Biochemist: A tyrosine sits in a serine-rich loop of our target, a DUF3895 domain-containing protein from Bacillaceae, facing helix 3 of an 87-residue minibinder.

The target is: MGQISFEDLFAEQAKEKRESTPTPLYKEILALIESEISSALEICECLIESGQVSNERYSSNKPKAYPKICSLLDEMVQQGNVIFIADKNKKDRIYRLNKK

The starting binder is: SRFVRRRVRRRLERLKRKYPGHPDVIMLEKVVDLFEKWLEAFDKGSPEEKVLKKELDDLIESAHDNIRELPSKEAGQVLVLMIEFMN

How should I read what follows?

Structural biologist: All the structures and binding outcomes here are computed predictions, not experimental measurements. That tyrosine is the target's Y58. All substitutions are in the binder, and each round is compared with the parent sequence, the best design so far.

Biochemist: What do R7K and H64W do?

Structural biologist: They are expected to hurt. In helix 1, K7 keeps the positive charge but loses the salt bridge to target E12. In helix 3, W64 still lies against target Y66, P67 and C70, and also reaches R93. Either change could be responsible.

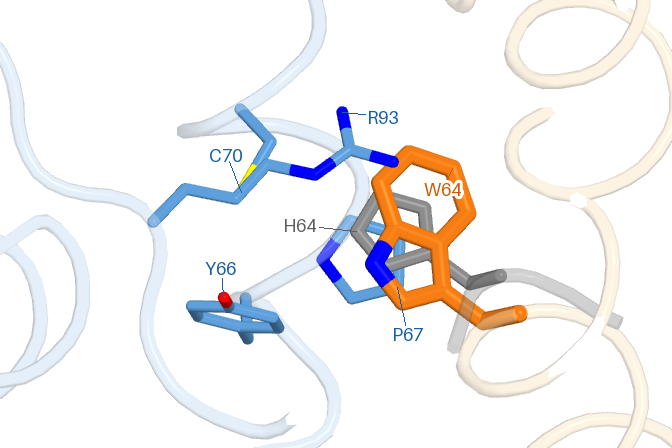
H64W beside target Y66, P67, C70 and R93, with the old side chain gray, the new one orange and target residues blue. These views use one predicted model apiece and draw its polar contacts as dashes; the description keeps to bonds found in a majority of the models.

Biochemist: And F3L with D57N?

Structural biologist: That ranks worse. The smaller L3 in helix 1 lets go of target E12. N57 in helix 3 stays against target Y58 but, being neutral, gives up the salt bridge to K64.

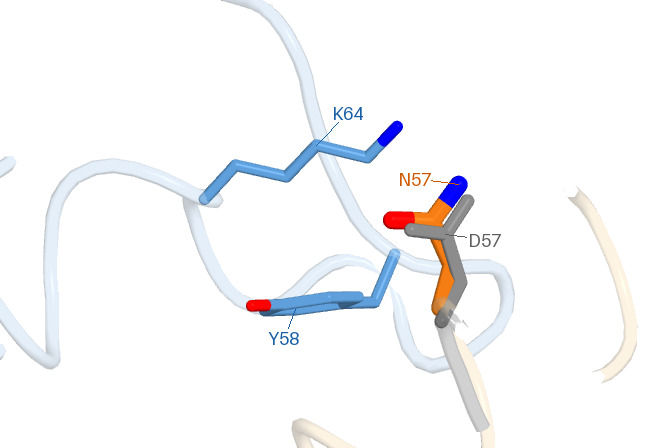
D57N with target Y58 and K64.

Biochemist: How about R7K with V80R?

Structural biologist: A predicted loss. K7 again leaves target E12. In helix 4, valine rests against target P67 and K68, whereas arginine only grazes K68, S71 and E75. Binder H64 gains a backbone hydrogen bond to target R93, but binder E84 loses its salt bridge to K68, perhaps disturbed by the bulkier neighbor.

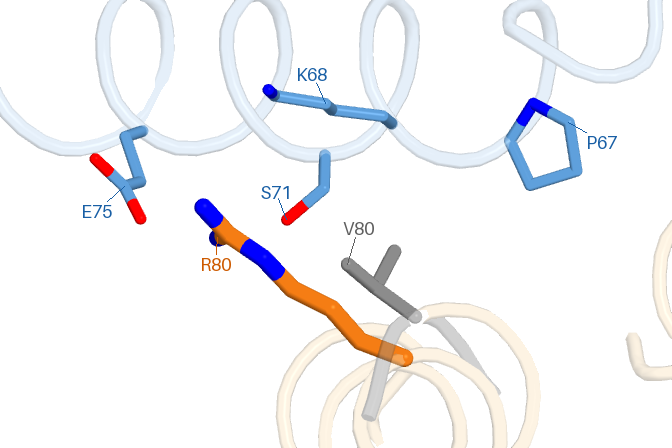
V80R with target P67, K68, S71 and E75.

Biochemist: Next, I60M and E61D in helix 3?

Structural biologist: This is expected to be a much weaker binder. In the parent sequence, I60 brushes target Y58, while E61 lies against it and hydrogen-bonds to S60. Aspartate may be too short for that, but the variant has no reliable placement to inspect.

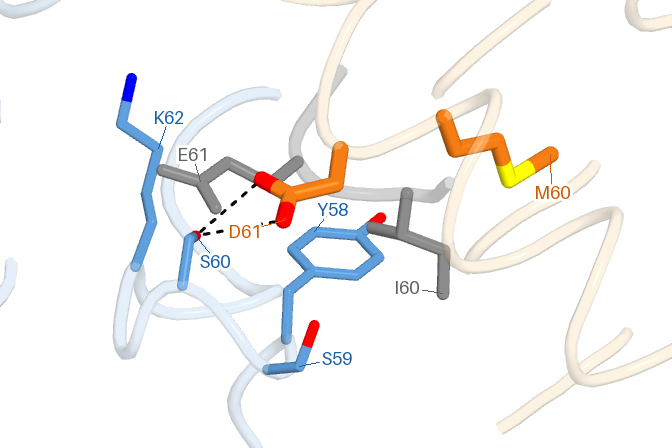
E61D and I60M near target Y58, S59, S60 and K62.

Biochemist: What if I60M accompanies V80H?

Structural biologist: The pair ranks far worse. The binder shifts, M60 loses touch with the target, and H80 keeps target K68 but not P67. Binder D58 gains a hydrogen bond to target S59, while the E84 salt bridge breaks again. Both larger replacements for V80 lose P67, suggesting that a compact side chain fits best.

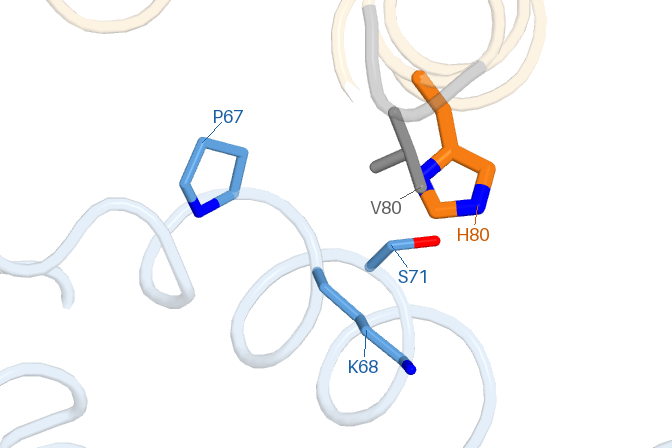
V80H with target P67, K68 and S71.

Biochemist: R2H and F3W, in helix 1?

Structural biologist: They rank about level, so the parent sequence stays. Position 2 has no lasting contact either way, and W3 leaves target E12 as the binder shifts. That contact looks dispensable.

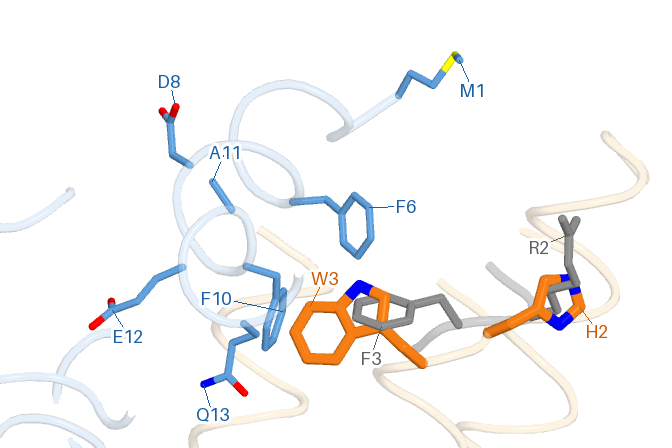
F3W and R2H with target M1, F6, D8, F10, A11, E12 and Q13.

Biochemist: Then F3R with H64I?

Structural biologist: Inferior by the score. R3 has no stable partner, and the binder moves. I64 keeps target Y66 and P67 but trades C70 for Y58. Histidine may fit this patch better than either isoleucine or tryptophan, though neither is tested alone.

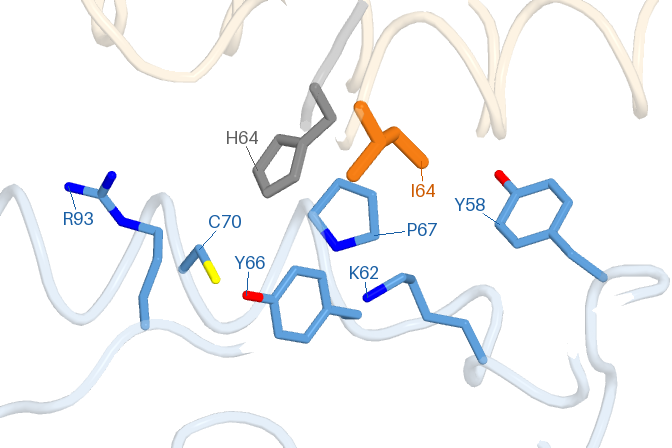
H64I with target Y58, K62, Y66, P67, C70 and R93.

Biochemist: What about R7G and N87R?

Structural biologist: No appreciable change is predicted, and neither is kept. Glycine removes the salt bridge to target E12, which suggests that it matters little. At the binder's tail, N87 skims target E56 and K64, and R87 merely skims S54 and E56.

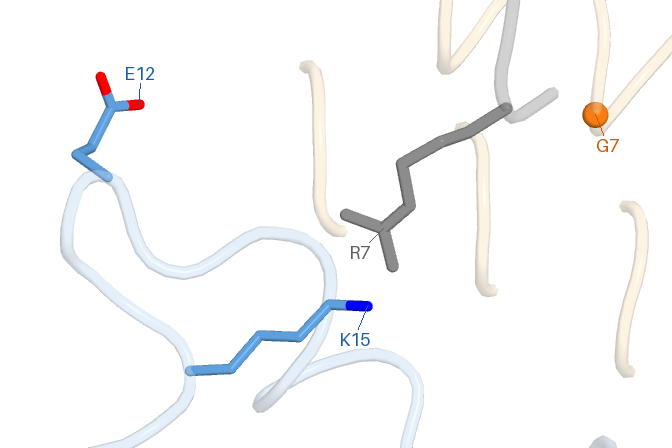
R7G with target E12 and K15.

Biochemist: And F3R with K73L?

Structural biologist: A predicted gain, and both enter the parent sequence. R3 again lacks a regular contact. In helix 4, K73 hardly reaches target D74, whereas leucine settles against D74 and E75. Even acidic residues offer nonpolar carbons for packing, which plausibly explains the gain, although K73L is not isolated.

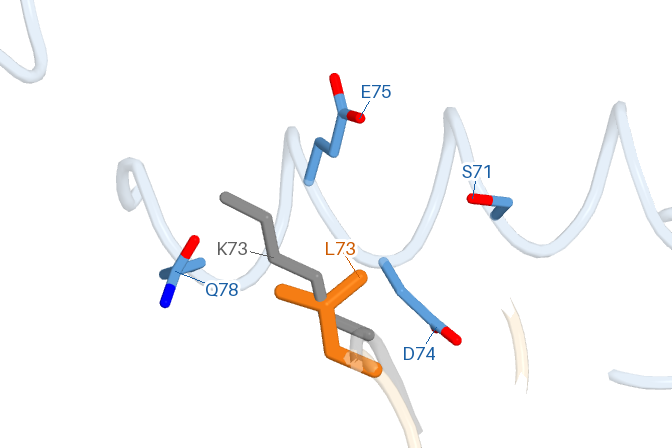
K73L with target S71, D74, E75 and Q78.

Biochemist: How do D57H and E61K fare?

Structural biologist: They are expected to hurt badly, and no dependable complex emerges. Both acids flanking target Y58 are gone, including the partner of K64. A lysine may also be repelled by this lysine-bearing loop.

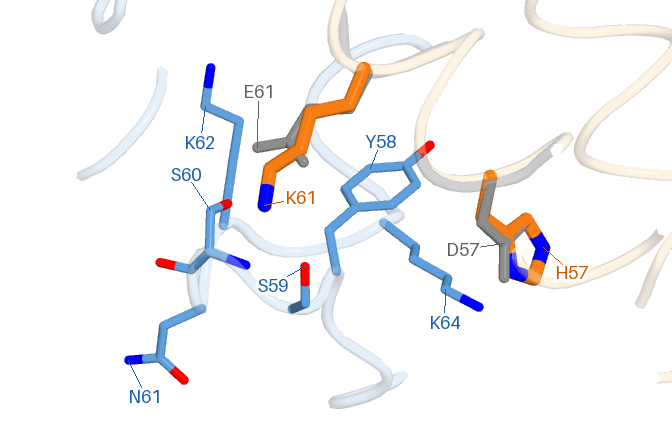
E61K and D57H, overlaid on the earlier pose, with target Y58, S59, S60, N61, K62 and K64.

Biochemist: D57M with I67F?

Structural biologist: A large predicted loss. M57 touches target Y58 and K64 but cannot form the salt bridge, which may be the cost. In the loop after helix 3, F67 only grazes target R93, as isoleucine does.

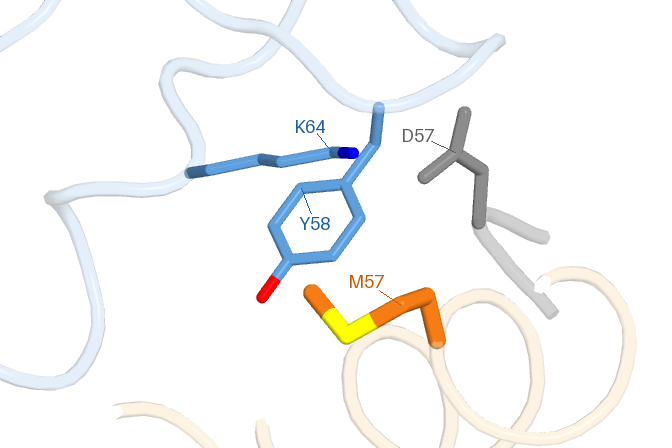
D57M with target Y58 and K64.

Biochemist: What of E69Y and P71I in that loop?

Structural biologist: That is superior by the score and becomes the parent sequence. Neither original residue holds the target, nor does I71, but Y69 lies against F84 on a target strand. This aromatic contact is the likeliest explanation, though losing proline could also alter the loop.

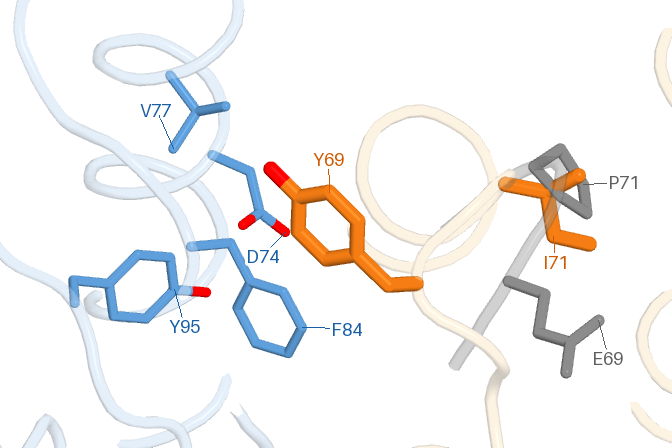
E69Y and P71I, with the old binder overlaid on the new pose, near target D74, V77, F84 and Y95.

Biochemist: Now E61Y and Y69R?

Structural biologist: They rank much worse. Y61 keeps target Y58 and the S60 hydrogen bond and adds packing with S60 and K62, but binder D57 comes off Y58. R69 retains target F84 and pairs with D74, yet sits near the similarly charged R93. That repulsion or the lost acid may outweigh the new contacts.

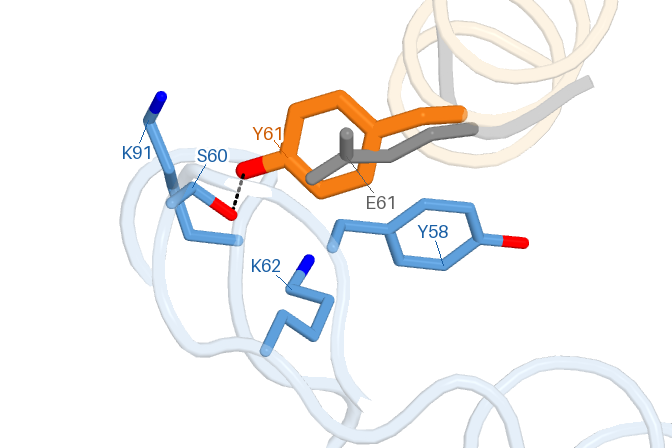
E61Y with target Y58, S60, K62 and K91.

Biochemist: D57G together with E61R?

Structural biologist: The result is expected to be a far weaker binder, with no trustworthy pose. Glycine removes the side chain that meets target Y58 and K64, and arginine reverses the charge beside S60, echoing D57H with E61K.

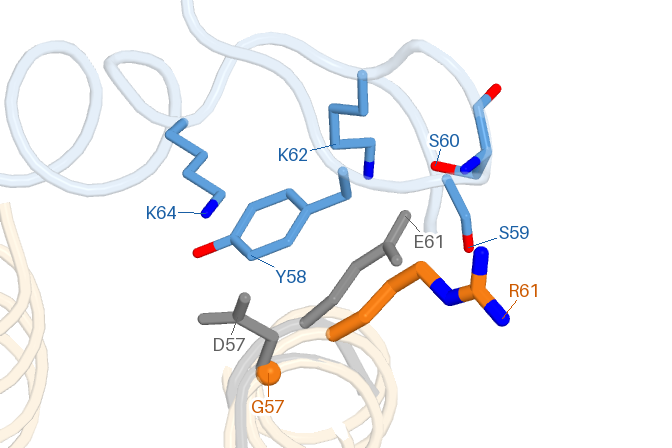
E61R and D57G, overlaid on the earlier pose, with target Y58, S59, S60, K62 and K64.

Biochemist: And E61Q with Y69I?

Structural biologist: Far inferior by the score. Q61 preserves target Y58 and the S60 hydrogen bond, and I69 still meets F84. Binder L73 even picks up target E75, and N87 hydrogen-bonds to K64. The contacts don't explain this loss.

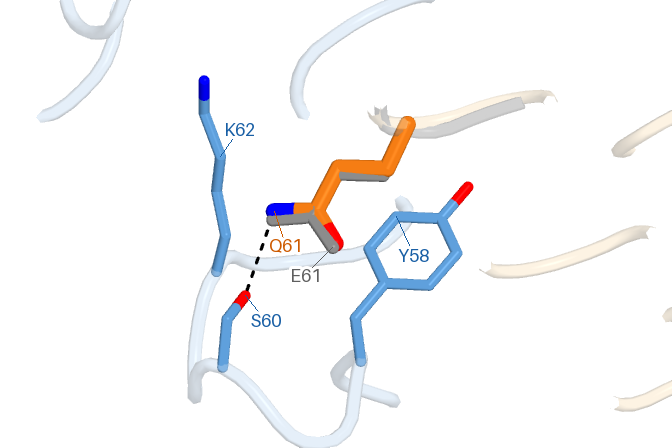
E61Q with target Y58, S60 and K62.

Biochemist: What if E61Q comes with S72T?

Structural biologist: That is expected to hurt greatly. Q61 again keeps its contacts and L73 picks up target E75, but T72 in helix 4 loses serine's hydrogen bond to D74. Two large losses with E61Q suggest that the negative charge matters, possibly because target lysines lie nearby.

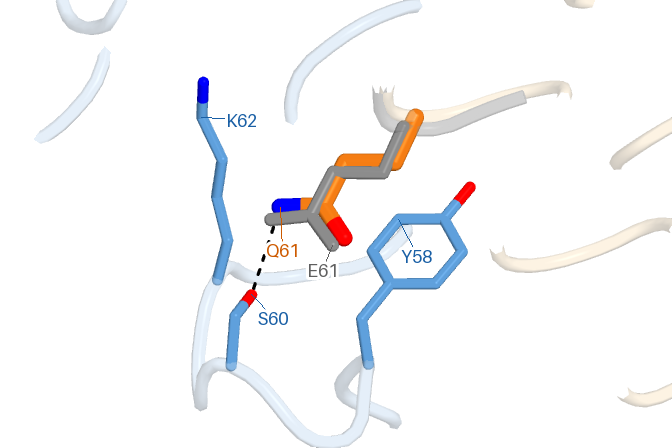
E61Q beside target Y58, S60 and K62.

Biochemist: K54Y with S72V?

Structural biologist: A heavy predicted loss. Y54 in helix 3 gives up the hydrogen bond to target S59. V72 has no hydroxyl for target D74 and only brushes it and R93, while binder Y69 comes off F84. Branching at 72, shared with threonine, may be poorly tolerated.

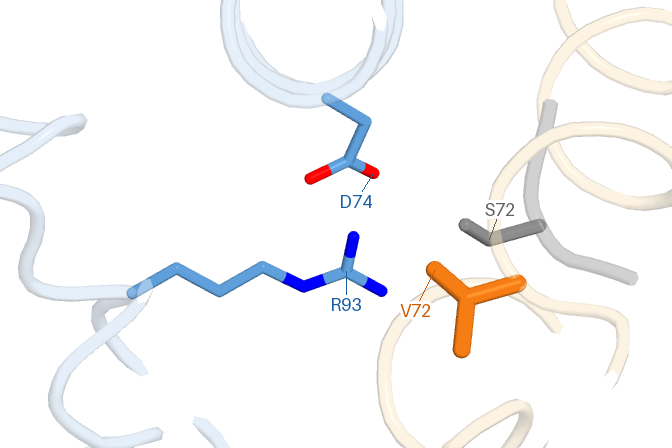
S72V with target D74 and R93.

Biochemist: Which design comes out best overall?

Structural biologist: The one carrying F3R, E69Y, P71I and K73L. It ranks far better than the start, with a confidently predicted interface.

Its sequence is: SRRVRRRVRRRLERLKRKYPGHPDVIMLEKVVDLFEKWLEAFDKGSPEEKVLKKELDDLIESAHDNIRYLISLEAGQVLVLMIEFMN

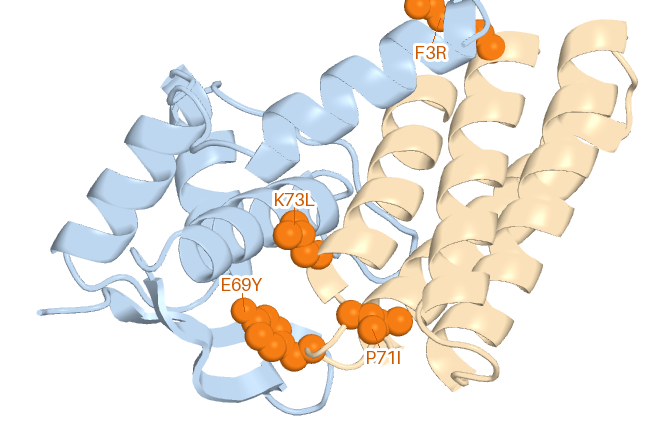
The whole final complex, with the target pale blue, the binder pale orange and side chains that differ from the start as orange spheres.

Biochemist: So what does this target want from a binder?

Structural biologist: The predictions favor acids along helix 3: D57 and E61 against target Y58, with D57 pairing with K64, E61 hydrogen-bonding to S60, and D65 pairing with K62 and K91. Binder K54 supplies a hydrogen bond to target S59, and H64 covers Y66, P67 and C70.

Further along, they favor aromatic Y69 against target F84, a small hydroxyl at 72 for D74, and nonpolar L73 against D74 and Q78. Binder V80 and I83 provide aliphatic cover for target P67, with E84 pairing with K68. Helix 1 appears to contribute little.

They disfavor neutralizing or reversing the acids at 57 and 61, shortening 61, methionine at 60, branching at 72 and bulk at 80. Because the substitutions come in pairs, each of those preferences remains an inference.